Researcher: The binder covers a surface of helices, loops and a little strand on a DUF4174 domain-containing protein from Roseibacillus persicicus.

The target is: MKALFASLLAMTLTLPANPLKNYQWKNRILLIHPSADQAQKEALRQLLKKEKESLANRDLVIINLSKTALDWPQVISMPGEKREELREKFALSPEGSTFILIGKDGGEKARQSDTLNLQELFTRIDGMPMRKAEMKVAK

The starting 70-residue minibinder is: MDSEAVRQVKQLMREFKEALENAKTKEQIDEAKKKHQKATDKVIAENPDEAEELEAILNQLDYPGFVVSQ

Here is the predicted structure of the unmutated complex.
């Protein structure tokens, strides 16, 4: 009993306080708060599937911030409490859809409403100093 | 007028950008990121009353076309 309690406490103490911290300096993050409209959600799902390699090439991970969980292969699952905390931090409207690009340094770099334009985000990423360095050394 | 902490992070940003421009390997990029993160975390920890301002300045570094102001 006491050993089990000590193990649970140790596991609790090792969990990150900021869920985005573990991605900093490793990944760029696309925060998504998609429309509740099923046709628009399906279009988004297909877009993310189609662009899987382009996203991976830029170290982009995708995190859903909406109240409704998404069970999509490209989307990282996050507990509802953490999703709510992040919605407040980024001042997300409960209506409509919003997409936010977080750089490897942890800063917000772009925000789009309604429809996601991944090519615009890719163009912005490809102009960043860290991305330019990454592309240079990949050759 | 910039505080000492603000001047420190601006200098660290210049050094990081130069390290990125000179990097020839992924390992050199990763080393530059680790050095930058450690140094900037220290400045923020030493100046908690300026942390929000320091973070806002630091977040400007990785924008397209960004140049560190003198």
């Amino acid at each position: 009993m006491k050993a089990l309690f000590a193990s649970l406490l140790a596991m609790t103490l090792t969990l990150p306080a900021n869920p985005l911290k573990n991605y900093q300096w490793k990944n760029r993050i696309l925060l998504i708060h998609p429309s509740a409209d099923q046709a628009q959600k399906e279009a988004l799902r297909q877009l993310l599937k189609k662009e899987k390699e382009s996203l991976a090439n830029r170290d982009l991970v995708i995190i859903n911030l909406s109240k409704t969980a998404l069970d999509w292969p490209q989307v990282i699952s996050m507990p509802g409490e953490k999703r709510e905390e992040l919605r407040e931090k980024f001042a997300l409207s409960p209506e409509g859809s919003t997409f936010i690009l977080i750089g490897k340094d942890g800063g917000e770099k772009a925000r789009q409403s309604d429809t996601l334009n991944l090519q615009e985000l890719f163009t912005r990423i490809d102009g960043m100093p860290m991305r330019k360095a990454e592309m240079k050394v990949a050759k | 007028m910039d505080s000492e902490a603000v001047r420190q992070v601006k200098q660290l940003m210049r050094e990081f950008k130069e390290a990125l421009e000179n990097a020839k390997t992924k390992e050199q990029i990763d080393e530059a990121k680790k050095k930058h993160q450690k140094a900037t975390d220290k400045v923020i920890a030493e100046n908690p009353d300026e942390a929000e301002e320091l973070e806002a300045i630091l977040n400007q570094l990785d924008y397209p076309g960004f140049v560190v102001s003198q």

Modeller: Every structure and effect on binding here is a model's prediction, untested by any assay. Replacements are in the binder, and each design builds on, and is compared with, the best design so far. Residues numbered above 100 are always the target's.

Researcher: What do Glu21Gly, Lys24Leu, Lys26Arg and Ile29Val do?

Modeller: They give a much poorer predicted binder, with no reliable pose. Ile29, in helix 2, rested against Ala133 and Val137, and Glu21's backbone bonded to Lys136. Valine may underfill that space, while glycine could loosen helix 1.

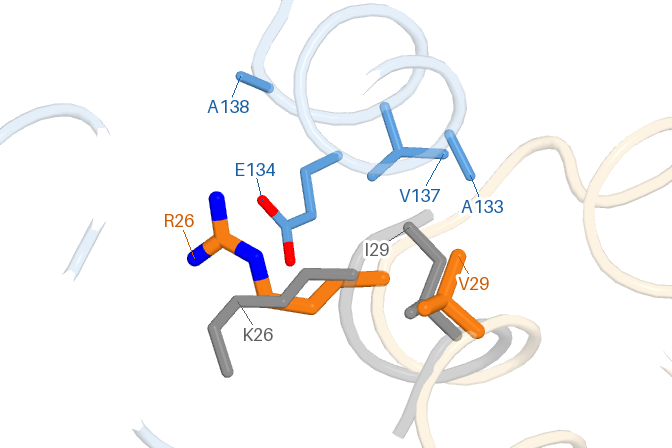
Ile29Val and Lys26Arg near target Ala133 and Val137, with old side chains gray, new ones orange and target residues blue. Dashes in these pictures mark polar contacts in a single prediction; a bond that most other predictions lack is treated as absent in the text.

Researcher: And Leu20Glu, Ile29Trp, Leu61Phe and Tyr63Phe?

Modeller: The predicted effect is strongly negative, and the binder's placement becomes uncertain. Leu20, in helix 1, lay against Pro129, Met130 and Ala133, a nonpolar patch unlikely to welcome a charge. Phenylalanine also lacks the hydroxyl with which Tyr63 could bond to Glu108's backbone.

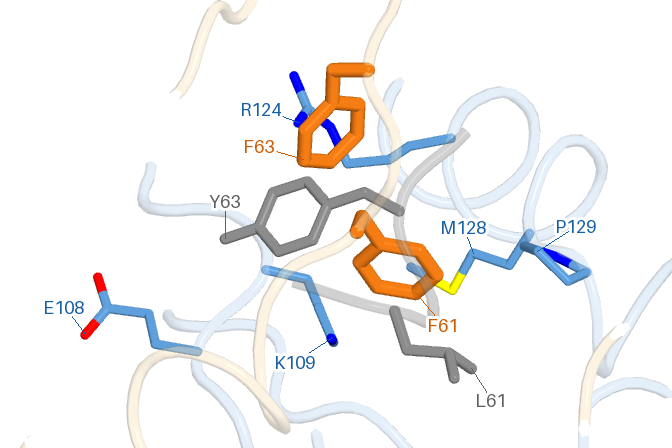
Tyr63Phe and Leu61Phe, overlaid on the earlier pose near target Glu108, Lys109 and Pro129.

Researcher: What about Asn59Ser, Asp62Trp and Pro64His?

Modeller: This is a far poorer predicted binder, and it shifts position. Loop residue Asp62 bonded to Met130's backbone; tryptophan instead lies against the target's Trp25 and Lys104 to Gly106. Ser59 leaves Lys109 for the target's Asn18 and Gln24, and His64 abandons Gly127 and Met128. The new contacts apparently don't compensate.

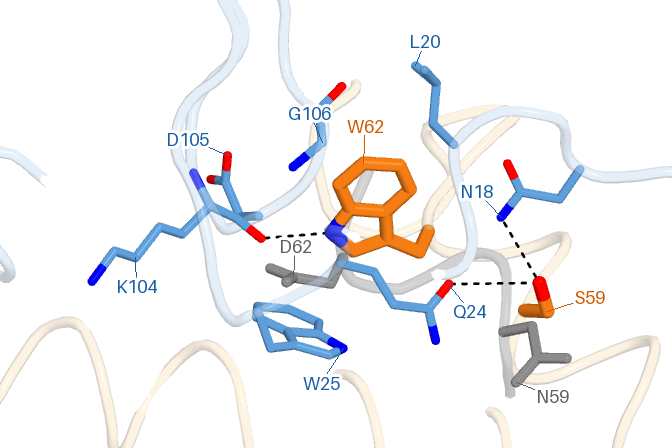
Asp62Trp and Asn59Ser in the new pose, by target Asn18, Gln24, Trp25 and Lys104.

Researcher: How do Leu20Pro, Ala23Asn and Tyr63Lys fare?

Modeller: Predicted binding is much poorer, without a dependable pose. Proline probably distorts helix 1 where Leu20 met Met130, near Ala23's backbone bond to Lys136. Lys63 would also put a positive charge beside Lys109.

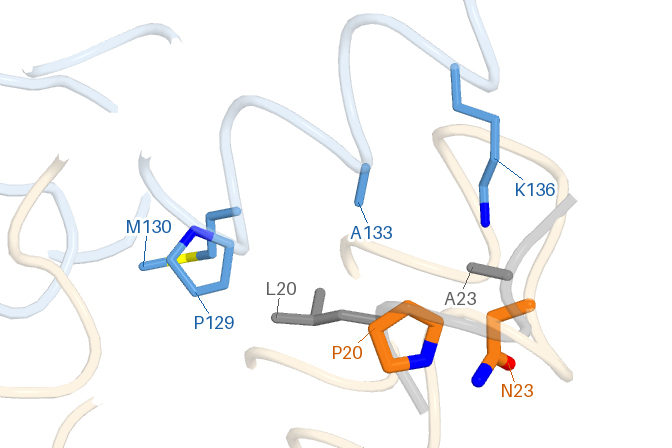
Leu20Pro and Ala23Asn, overlaid on the earlier pose near target Met130, Ala133 and Lys136.

Researcher: Take Leu20Gln, Thr25Asp, Ile29Val and Pro64Thr.

Modeller: The predicted effect is heavily negative, and no convincing complex forms. Polar glutamine and smaller valine may weaken the nonpolar cover over Ala133, while threonine lacks the ring that Pro64 set against Gly127 and Met128.

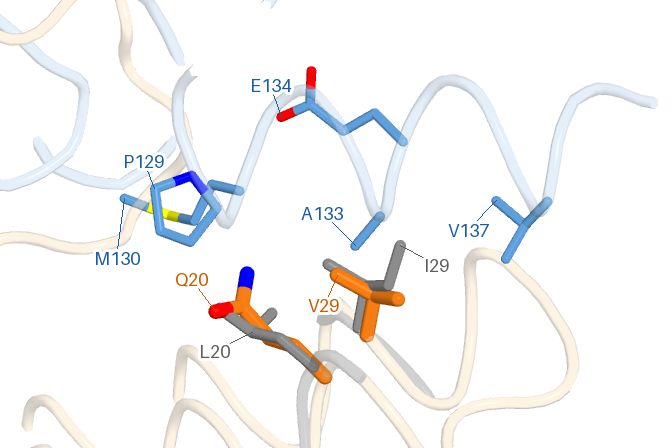
Ile29Val and Leu20Gln, overlaid on the earlier pose near target Met130, Ala133 and Val137.

Researcher: What comes of Phe16Asn, Lys26Glu and Lys33Met?

Modeller: A much poorer predicted binder, with its position unresolved. Phe16 in helix 1 and Lys33 in helix 2 both pressed against the target's Trp25 and Met130. Asparagine offers little nonpolar surface, and methionine, though it removes a like charge near Lys104, cannot reproduce lysine's bond to that tryptophan's backbone.

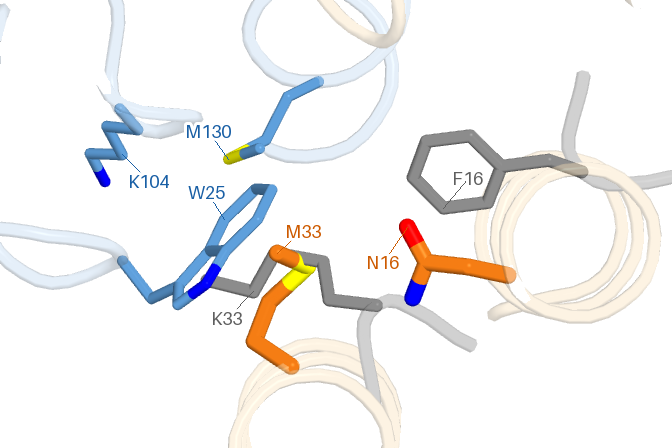
Lys33Met and Phe16Asn beside target Trp25, Lys104 and Met130.

Researcher: And Lys24Thr, Ile29Leu and Leu61Phe?

Modeller: This is a better predicted binder, and becomes the best design so far. Leu29 keeps Ala133 and Val137 and adds Met130 and Glu134, suggesting its branching fits this helix better. Phe61, in helix 3, gains a backbone bond to Asp105, as does Asp62, while Thr24 still only grazes Val137. The binder's Asp41 forms a salt bridge with the target's Lys21. No single replacement can claim the gain.

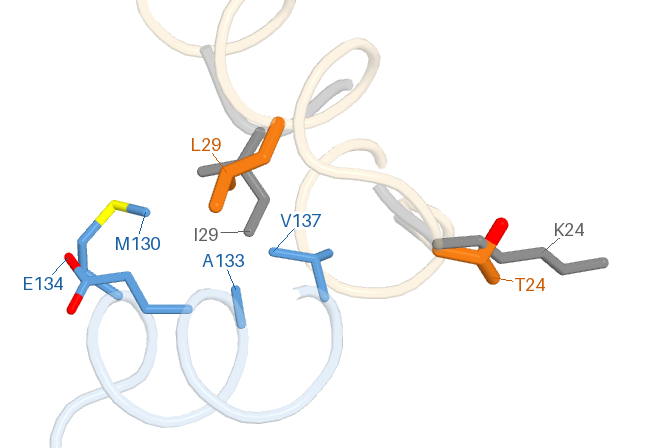
Ile29Leu and Lys24Thr near target Met130, Ala133, Glu134 and Val137.

Researcher: From there, what do Gln37Tyr, Asn59Tyr and Pro64Ser do?

Modeller: Their predicted effect is strongly negative. Tyr37, in helix 2, still meets the target's Trp25, but Tyr59 loses the backbone bond to Lys109 and Ser64 lets go of Gly127. Asp41's salt bridge and Phe61's backbone bond also vanish, so the bulkier rings may unseat the binder.

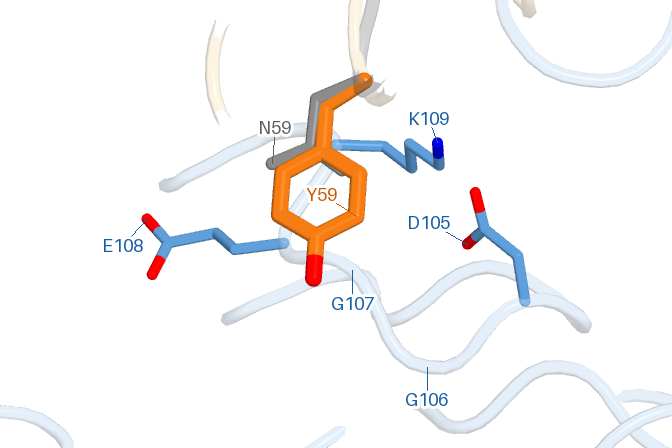
Asn59Tyr in the new pose, beside target Asp105, Gly107 and Lys109.

Researcher: What about Phe16Glu, Leu29Phe and Pro64Ser?

Modeller: The design is a far poorer predicted binder, lacking a trustworthy pose. Glutamate puts a charge where Phe16 covered the target's Trp25, and a rigid ring may not fit where Leu29 met Ala133.

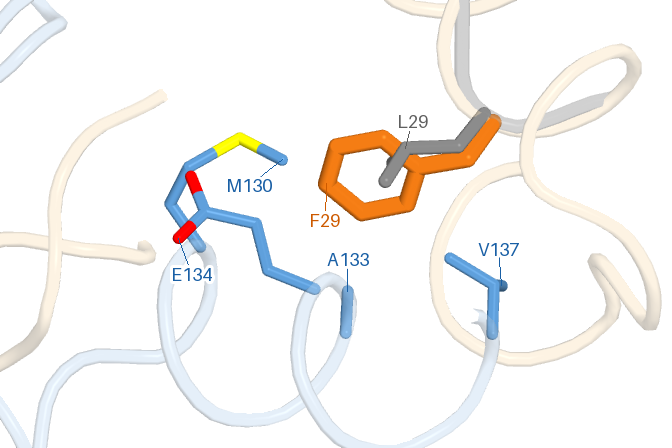
Leu29Phe, overlaid on the earlier pose near target Met130, Ala133 and Val137.

Researcher: And Asp41Gly, Leu58Phe, Phe61Trp and Phe66Lys?

Modeller: Predicted binding is much poorer. Trp61 gains contact with the target's Trp25 and Pro129, but Gly41 loses the salt bridge and may destabilize helix 2. Phe58 remains marginal, and Lys66 gives up a faint touch on Pro129.

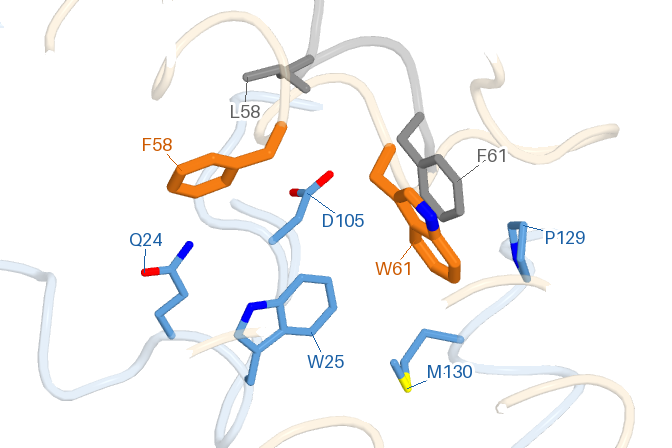
Phe61Trp and Leu58Phe near target Gln24, Trp25, Asp105 and Pro129.

Researcher: How do Asn59Thr, Phe61His, Asp62Trp and Pro64Gln compare?

Modeller: They make a poorer predicted binder. Thr59 keeps the backbone bond to Lys109, but His61 only brushes Asp105 and Gln64 leaves Gly127. Trp62 leans on Lys109, giving up aspartate's bonds to Asp105 and Met130, which probably helped anchor this loop.

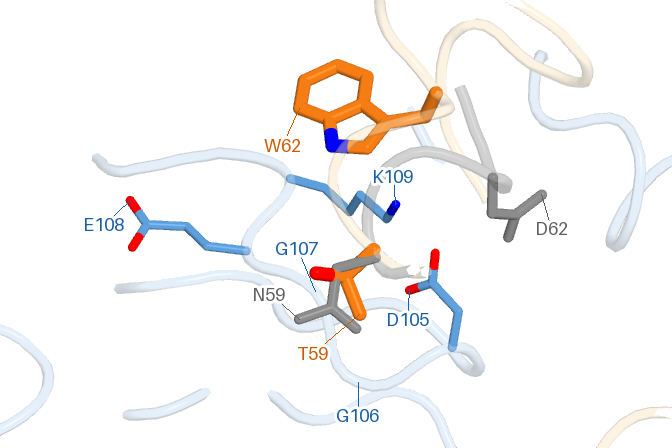
Asp62Trp and Asn59Thr in the new pose, near target Asp105, Gly107 and Lys109.

Researcher: Consider Asn22Trp, Thr24Ile and Pro64Thr.

Modeller: The predicted effect is sharply negative, with no credible pose. Asn22 and Thr24, around the end of helix 1, scarcely reached Lys136 and Val137, so their contacts explain little. Losing Pro64 may make its loop too flexible.

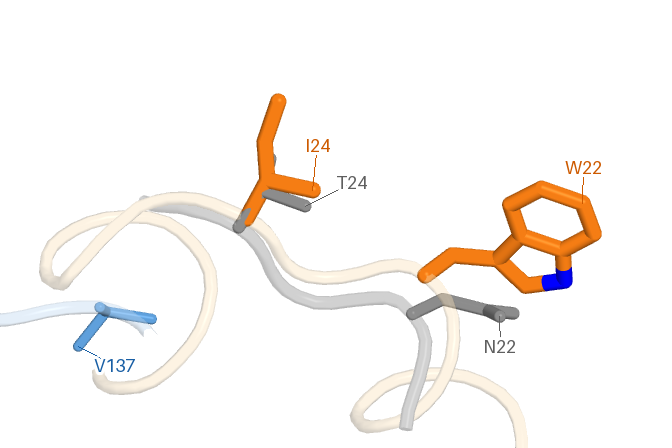
Thr24Ile and Asn22Trp, overlaid on the earlier pose near target Val137.

Researcher: What happens with Ala23Val, Leu58Tyr and Phe61Thr?

Modeller: The result is a poorer predicted binder in a shifted pose. Val23 keeps its backbone bond to Lys136, and Tyr58 gains one to Lys109. However, Thr61 loses its bond to Asp105, Lys33 stops resting on the target's Trp25, and Asp41's salt bridge breaks. Rearranging bulk along helix 3 may reseat the binder.

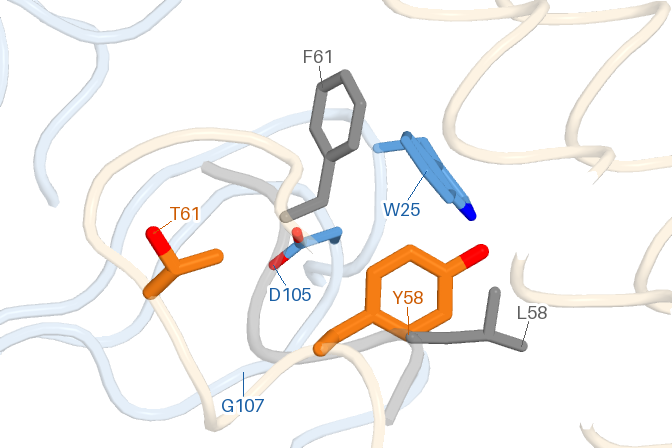
Leu58Tyr and Phe61Thr in the new pose, near target Trp25, Asp105 and Gly107.

Researcher: And Leu20Trp, Leu29Asn, Asp62Ala and Phe66Leu?

Modeller: Predicted binding is far poorer, and no pose is well supported. Both leucines covered Met130 and Ala133, where tryptophan may be too large and asparagine too polar. Alanine cannot make Asp62's side-chain bond to Met130's backbone.

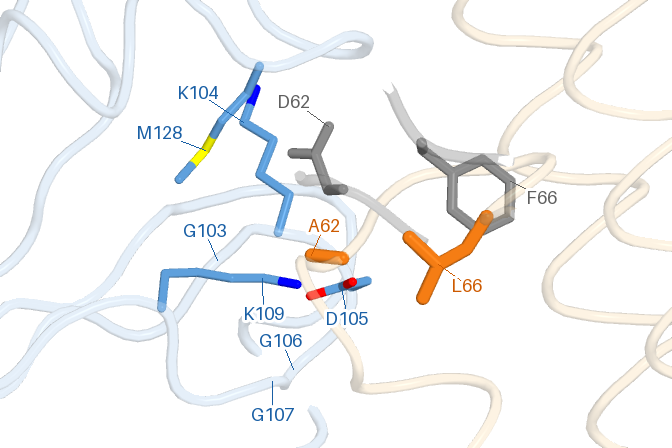
Asp62Ala and Phe66Leu, overlaid on the earlier pose near target Asp105, Lys109 and Met128.

Researcher: What of Glu21Thr, Leu29Arg, Asp41Thr and Asn59Ile?

Modeller: Their predicted effect is strongly negative. Thr21 and Ile59 preserve the old backbone bonds, but Arg29 loses Met130 and Val137, and Ala23 loses its bond to Lys136. Neutral Thr41 cannot form the salt bridge with the target's Lys21, another plausible cost.

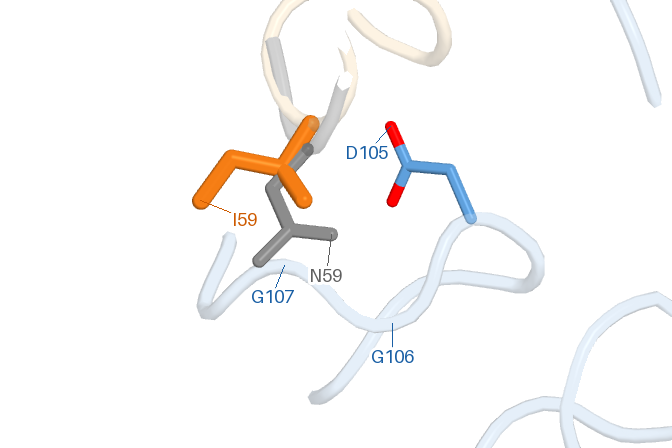
Asn59Ile beside target Asp105, Gly106 and Gly107.

Researcher: And Gln37Glu, Ile44Val, Asn59Gln and Tyr63Asp?

Modeller: This is a better predicted binder, and its replacements are kept. Asp63 trades tyrosine's bond to Glu108 for a salt bridge with Lys109, which may outweigh the like charge of nearby Asp105. The longer Gln59 adds Gly106 while keeping Gly107 and the backbone bond to Lys109. Glu37 stays against the target's Trp25, and Val44 makes no lasting contact. Their separate contributions are unknown.

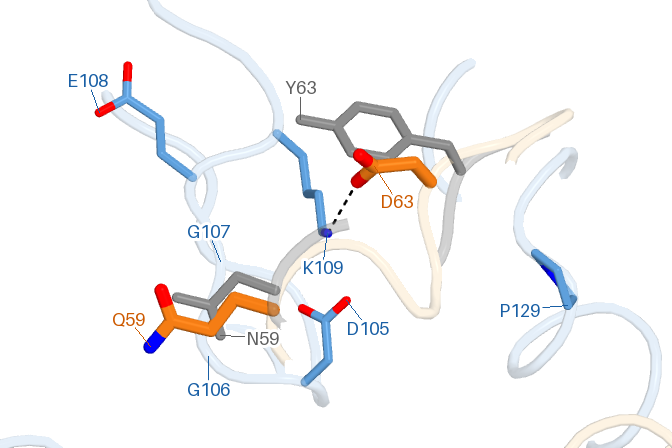
Asn59Gln and Tyr63Asp near target Asp105, Gly106, Gly107 and Lys109.

Researcher: Which design is best overall?

Modeller: That one, a far better predicted binder than the start, with a confidently modelled interface. It carries Lys24Thr, Ile29Leu, Gln37Glu, Ile44Val, Asn59Gln, Leu61Phe and Tyr63Asp.

Its sequence is: MDSEAVRQVKQLMREFKEALENATTKEQLDEAKKKHEKATDKVVAENPDEAEELEAILQQFDDPGFVVSQ

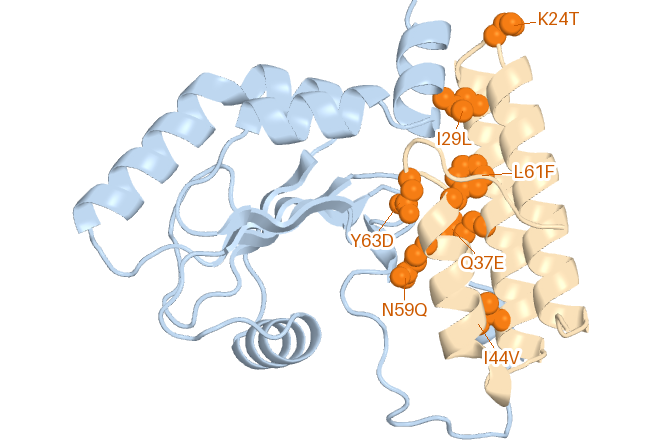
The final complex, with the target pale blue, the binder pale orange and side chains that differ from the start as orange spheres.

Researcher: What does this target want from a binder?

Modeller: The predictions favor nonpolar cover for the target's Trp25, Met130 and Ala133, supplied by aromatic Phe16 and Phe61 and medium-sized Leu20 and Leu29. Lys33, His36 and Glu37 also surround that tryptophan, with the lysine bonding to its backbone.

Around this core they favor acidic side chains: Asp41 facing the target's Lys21, Asp63 facing Lys109, and Asp62 bonding to Met130's backbone. The binder's own backbone holds Lys136 from positions 20, 21 and 23, Lys109 from 59, and Asp105 from 61 and 62, while Pro64 rests on Gly127 and Met128.

Because replacements always come in groups, the cautions are inferences. The predictions argue against polar or charged residues at 16, 20 and 29, large rings at 20, 29 and 62, glycine or proline within the helices, and giving up Asp41 or Pro64.